The starting design was a 122-residue nanobody directed against a helix-turn-helix domain-containing protein from Erysipelotrichaceae.

Target sequence: MTVRRSKQERRAKMRQWLIDLRKDKGLTQEAMAEMLGVTQPSIGLWESGQRTPKPQVAKKVAEILGFDWTKFYEA

Starting design: QVQLVESGGGSVQPGGSLRLSCVVSGYSVSGFNFGWFRQVPGKGLEWVSGITLGGARTYYADSVKGRFTISQDNAKNTVYLQMNSLKPEDTAMYYCAAIDVSGGIPNTTIYWGKGTQVTVSS

This is the structural model for those sequences.
Amino acid sequence: MTVRRSKQERRAKMRQWLIDLRKDKGLTQEAMAEMLGVTQPSIGLWESGQRTPKPQVAKKVAEILGFDWTKFYEA
Amino acid sequence: QVQLVESGGGSVQPGGSLRLSCVVSGYSVSGFNFGWFRQVPGKGLEWVSGITLGGARTYYADSVKGRFTISQDNAKNTVYLQMNSLKPEDTAMYYCAAIDVSGGIPNTTIYWGKGTQVTVSS
């Protein structure tokens, strides 16, 4: 029994907009990672909300995929 | 200085084929990841296909999978997009993008071509 509700109450907010954008472009996480020159786990962490790329990285990702980089920092 | 020049666009009827070329100068194509993107006026840029360094892996948007093939010819320093079974919804300006990932993100550099028009209509 490893479920602890209080320990799991705080969860990173999923970036569904990023997941949807990637899928709308036909990209798997692996393909996106290769096009960006990052690891597939990095894509997963960004999409799950567990990691936020620094502005320079966010701007480059947004340039390649065609969105407003500031979306990474929206509530 | 890296430059990309697309060619091979044109007008075709539905079901037709075109082969787009992206000639790279100023650097070897084997040093980049490449993507083909397309844009319909008034809409955002849509990723179509990608090929990784040295042609190791290829990727396709679901809307073109099975109909389009990306490839490269290192001797000619050229990236290709073979487009078969073309549909009216494939009508767009097609752009080649070379992505230099050697410095790691965020030091990635993107080079864009000028675009080549593809029109699919009766």

Numbering is sequential along each chain and follows no antibody scheme. All structures and binding effects here were predicted by computation, and none was measured at the bench.

The nanobody sat across two main patches. On the first, its N33 (CDR1) and T52, R57 and Y59 (CDR2) gathered around the target helix carrying E30, A31 and E34, while framework L45 and W47 met the stretch from target K25 to L27. On the second, CDR3 lay along the target helix running through Q56, K60, E63 and I64. Each candidate was made from the working design, meaning the best one so far.

T109G: predicted binding improved greatly over the starting design. In CDR3, T109 had made no steady target contact, and G109 only grazed target K60, but the pose shifted. Binder N33 gained a hydrogen bond to the backbone of target M35, the backbone of binder D100 gained one to target K60, and binder V101 met target L36. Binder W47 lost its packing against target K25, and binder I105 left target V38 and V57. Glycine's small size and backbone freedom may have let the loop settle differently. This candidate became the working design.

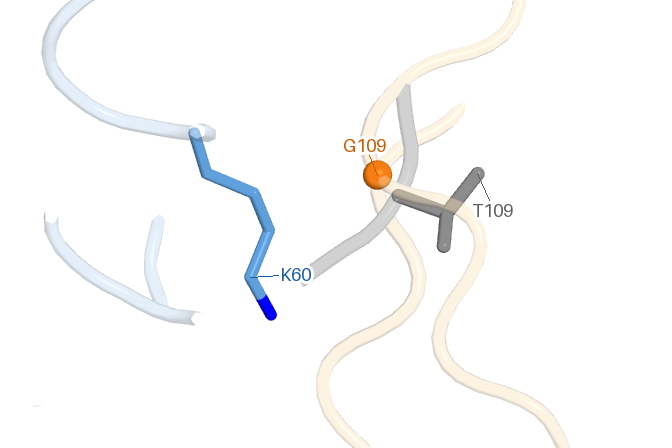
T109G near target K60, with the old binder laid onto the new pose, the old side chain in gray, the new residue in orange and the target in blue. In every panel, a dashed line is a polar contact in that particular model; the description keeps to bonds found in a majority of the models.

For the T52Y variant, binding was expected to be weaker than the working design's. Threonine had only brushed target E34, whereas tyrosine rested against E34 and M35, and binder Y59 also reached target E30. The added contacts did not explain the decline, and the edit was dropped.

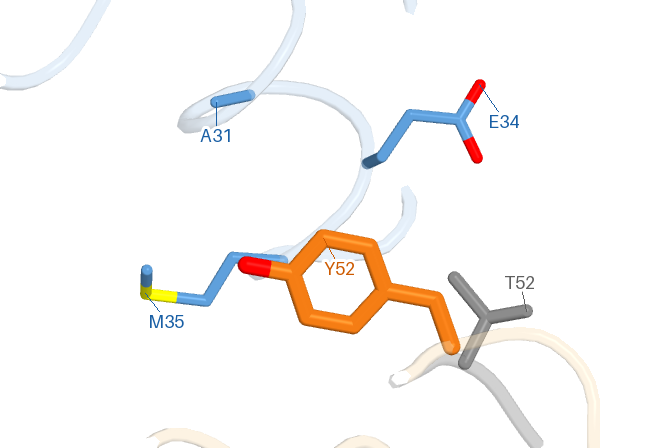
T52Y with target A31, E34 and M35.

In terms of predicted binding, Y59G was a step backward. The tyrosine had covered target A31 and E34 and hydrogen-bonded to the M35 backbone. Glycine kept none of this, probably leaving that face of the helix uncovered. Y59 stayed.

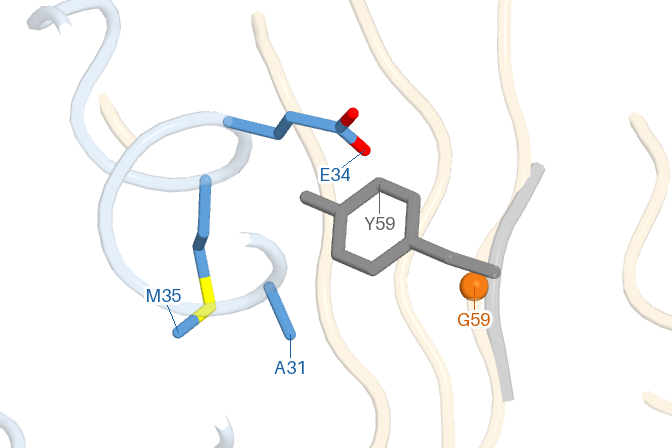
Y59G with target A31, E34 and M35.

Computed for R57I with I110F: much weaker binding, and no reliable placement on the target. Binder R57 had formed salt bridges with target E30 and E34, while I110 in CDR3 had lain against target K60, E63 and I64. Isoleucine cannot pair with a charge, and phenylalanine may have crowded the second patch, but the effects could not be separated. Neither edit was kept.

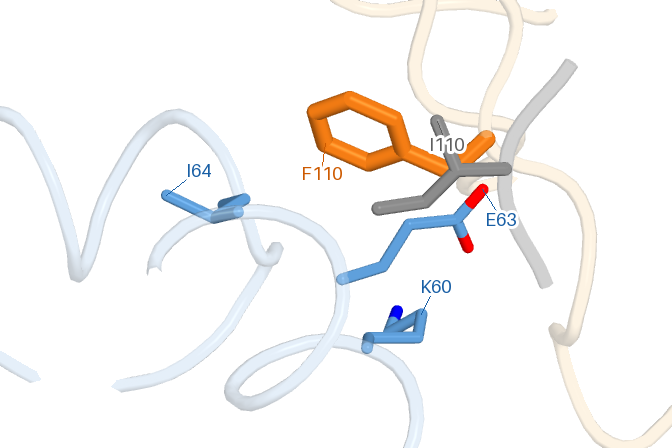
I110F with target K60, E63 and I64.

Against the working design, R57Y was predicted to lose on binding. Tyrosine gave up the salt bridges to target E30 and E34 and found no lasting contact of its own. New packing by binder N33, T52 and Y59 did not compensate, suggesting that this acidic patch needed the positive charge. R57 was retained.

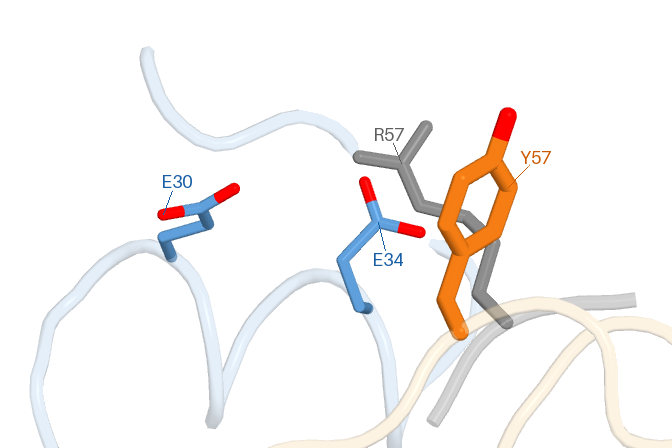
R57Y with target E30 and E34.

Against the target, the candidate with N33V and N107D performed far worse in the predictions than the working design, and its pose was uncertain. Binder N33 had hydrogen-bonded to the backbone of target E34 and M35, which a valine side chain cannot do. N107 in CDR3 had only skimmed target Q56. Losing the N33 bonds was a plausible cause, though the new negative charge could also have mattered. Both edits were discarded.

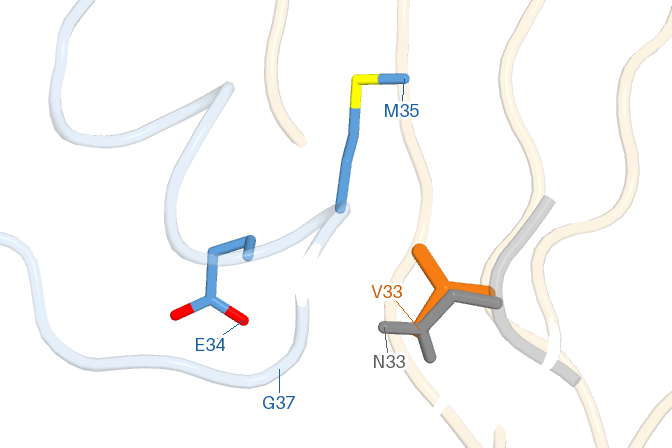
N33V with target E34, M35 and G37.

Y59R with D100Y: modelled binding deteriorated versus the working design. R59 formed salt bridges with target E30 and E34 but lost tyrosine's contact with A31 and its bond to the M35 backbone. In CDR3, Y100 kept the hydrogen bond to target K60, which came from the binder's backbone. The extra salt bridges were not enough to carry the pair, and it was dropped.

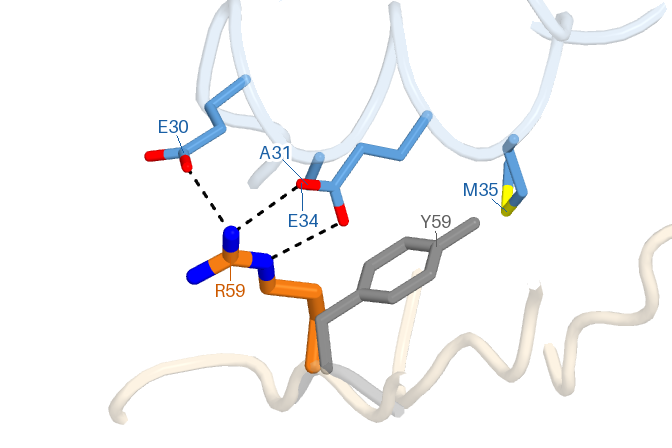
Y59R with target E30, A31, E34 and M35.

For the candidate with T52I and Y59R, binding was expected to be weaker than the working design's. I52 sat more fully against target E34 than threonine had, and R59 again bridged to target E30 and E34 while leaving A31 and M35. Since binder R57 already paired with those glutamates, a second arginine here may have added little, although Y59R was never tried alone. Neither edit was carried forward.

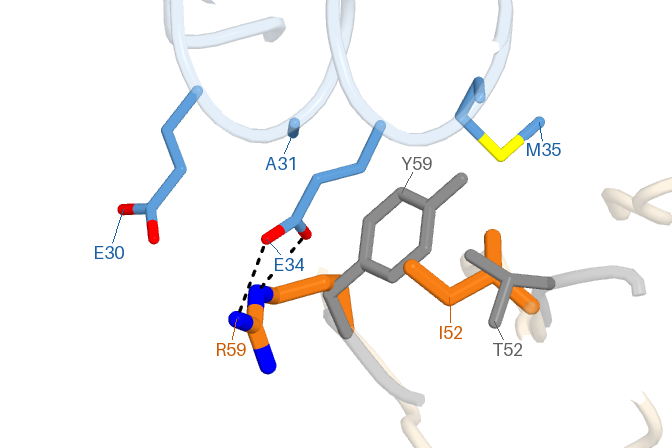
Y59R and T52I with target E30, A31, E34 and M35.

In terms of computed binding, R57H with V101F was a setback. Histidine, shorter than arginine and mostly uncharged, lost the salt bridges and scarcely reached target E34. In CDR3, valine had fitted against target L36 and G37, whereas the larger F101 only grazed G37. Either loss could have outweighed a new hydrogen bond from binder T52 to target E34. The working design stood.

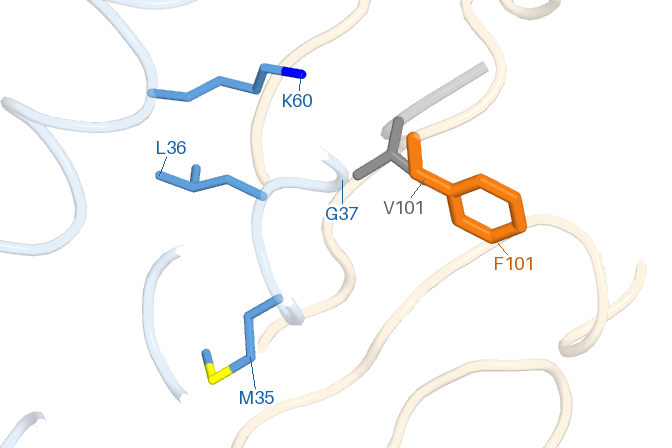
V101F with target M35, L36, G37 and K60.

Computed for R57Y with Y59N: far weaker binding, with no dependable pose from which to read new contacts. The pair removed both the arginine that bridged target E30 and E34 and the ring that covered target A31. R57Y alone had cost less, so changing position 59 probably deepened the loss. Both edits were rejected.

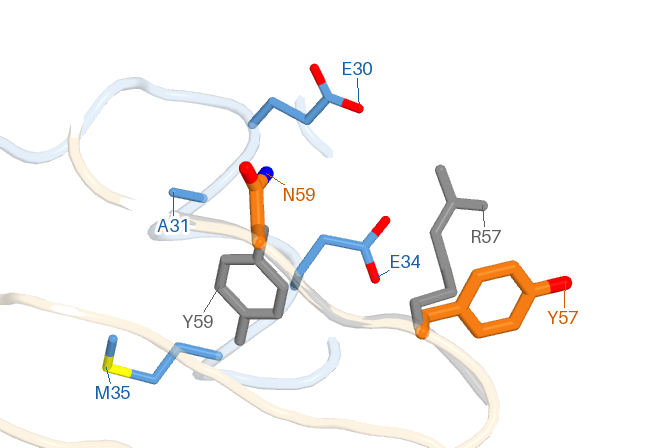
Y59N and R57Y, laid onto the earlier design's pose, with target E30, A31, E34 and M35.

Against the working design, Y59M with I110V was predicted to win on binding. Methionine gave up tyrosine's hydrogen bond but lay along target A31, E34 and M35, where a flexible nonpolar chain plausibly fitted well. The smaller V110 kept target K60 and E63 and released I64, which binder I99 picked up. Binder F37 and W47 lost contact with target M35, and binder V101 with target L36. Neither edit could be credited alone, and both entered the working design.

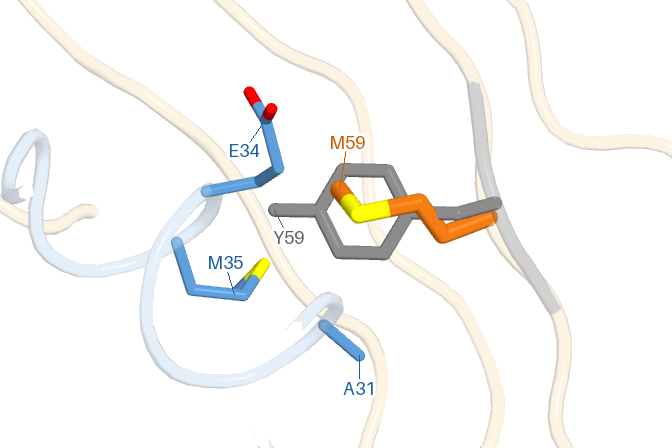
Y59M with target A31, E34 and M35.

Against the target, the candidate with G109S and V110I was modelled to perform worse than the working design. Serine, like glycine, only brushed target K60. I110 regained target I64, but binder I99 lost it, and binder L45 no longer rested against target K25. A less flexible loop or the extra bulk might have been responsible. G109 and V110 stayed.

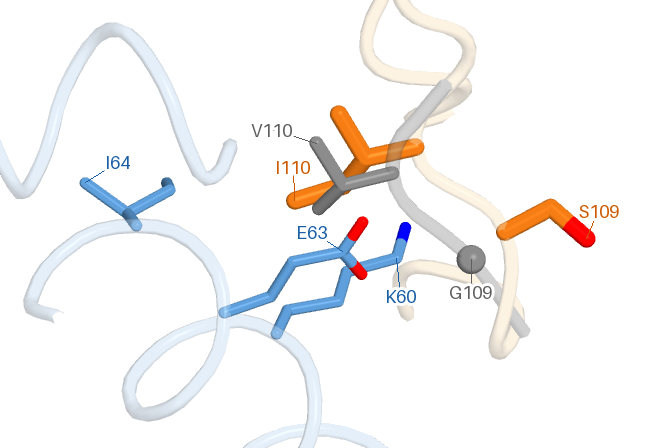
V110I and G109S with target K60, E63 and I64.

V29I: predicted binding held about steady versus the working design. Neither side chain at this CDR1 position made a lasting target contact, so the added methyl group presumably had little to act on. The edit was not adopted.

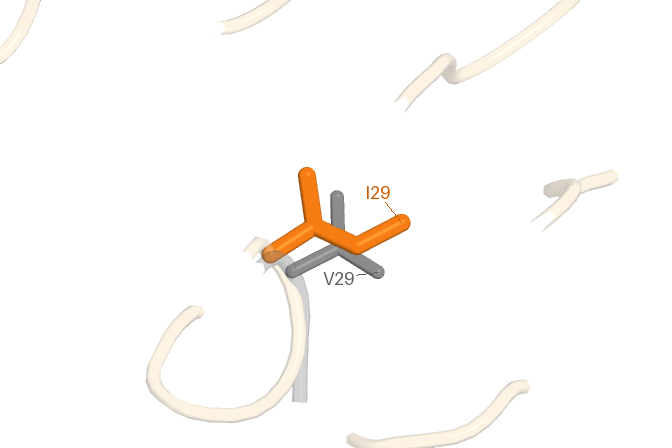
V29I, with no target residue near enough to be drawn.

For the candidate with G35A and V110H, binding was expected to be much weaker than the working design's. Binder A35 in CDR1 touched target M35 as lightly as glycine had. H110 lay against target K60, E63 and I64 and added hydrogen bonds with K60 and E63, while binder M59 lost target M35. These contacts did not account for so large a drop, though burying a polar ring or crowding position 35 might have contributed. Both edits were dropped.

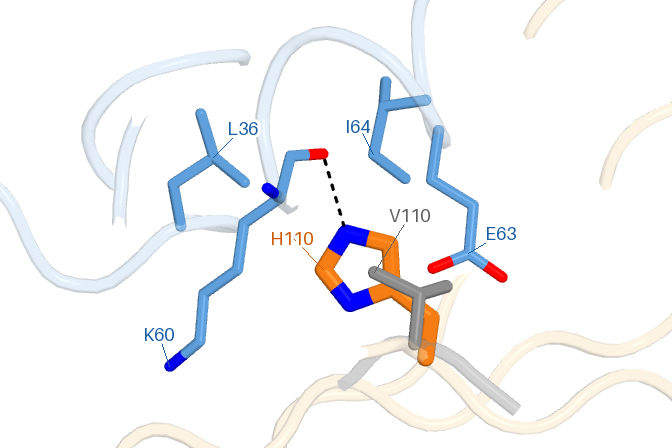
V110H with target L36, K60, E63 and I64.

In terms of predicted binding, T52Y with L53R was an improvement over the working design. Y52 extended threonine's contact with target E34 to M35. Next to it in CDR2, L53 had had no steady partner, whereas R53 formed a salt bridge with target E34. Binder F37 moved from target I64 to M35, and binder M59 from target M35 to E30. T52Y alone had fared worse, which pointed to the new charge as the source of the gain, but that test preceded Y59M and I110V. Both edits joined the working design.

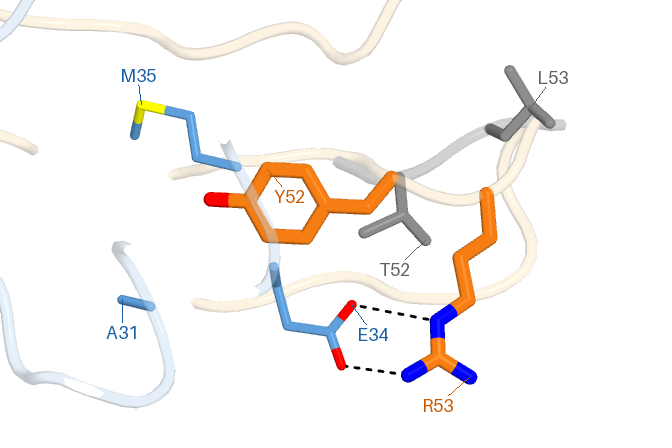
T52Y and L53R with target A31, E34 and M35.

Computed for I99N: weaker binding to the target. This CDR3 isoleucine had rested against target M35. Asparagine instead hydrogen-bonded to the M35 backbone and to target K60, against which it also lay. Despite some gains elsewhere, binder N33 lost its own bond to that backbone, binder F37 left target M35, and binder R57 lost its packing against target E34. The polar side chain may have competed with N33 while removing nonpolar cover from the methionine. I99 was kept.

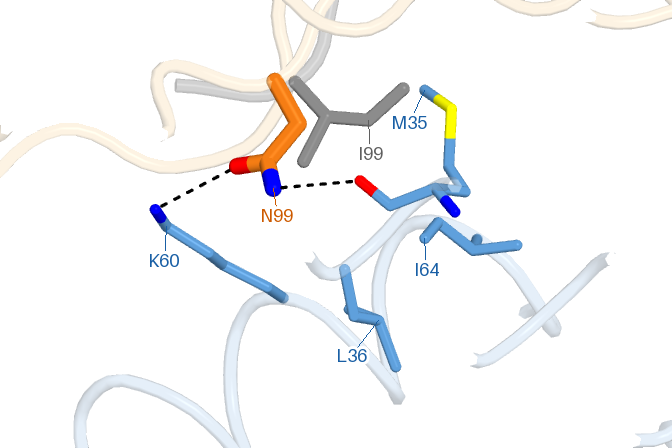
I99N with target M35, L36, K60 and I64.

The best design overall carried T52Y, L53R, Y59M, T109G and I110V. It was predicted to bind far better than the starting design, with a confidently modelled interface.

Final design: QVQLVESGGGSVQPGGSLRLSCVVSGYSVSGFNFGWFRQVPGKGLEWVSGIYRGGARTMYADSVKGRFTISQDNAKNTVYLQMNSLKPEDTAMYYCAAIDVSGGIPNTGVYWGKGTQVTVSS

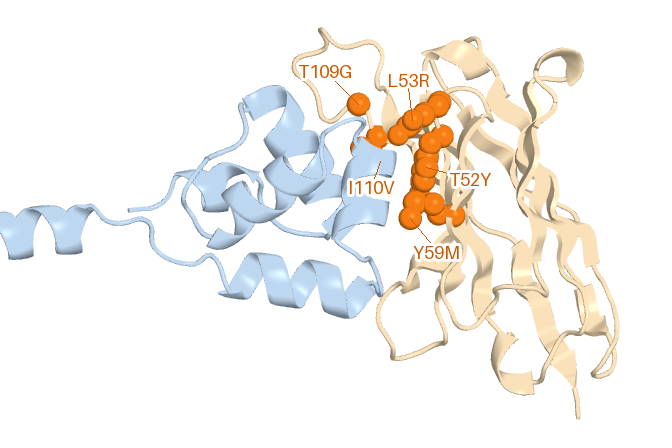
The whole final complex, with the target in pale blue, the binder in pale orange and the side chains that differ from the start as orange spheres.

The predictions favored positive charge facing target E30 and E34, supplied by binder R57 and joined at E34 by R53, which arrived with Y52. Around target A31 and M35 they favored nonpolar cover, from binder F37, W47, Y52, M59 and I99, with the amide of binder N33 bonding to the target backbone. Framework L45 and W47 held target K25. At the second patch, they favored glycine at binder position 109 and a modest aliphatic side chain at 110, while the backbone of binder D100 bonded to target K60 and framework W112 to target E63.

The binder edits to avoid were those that removed the charge at 57, stripped the side chain from 59 or made 99 polar. Rings at 110, arginine at 59 and valine at 33 also appeared only in candidates predicted to bind worse, though always beside another edit. Extra hydrogen bonds or salt bridges were no assurance of better predicted binding when they came at the cost of existing packing around target A31 and M35.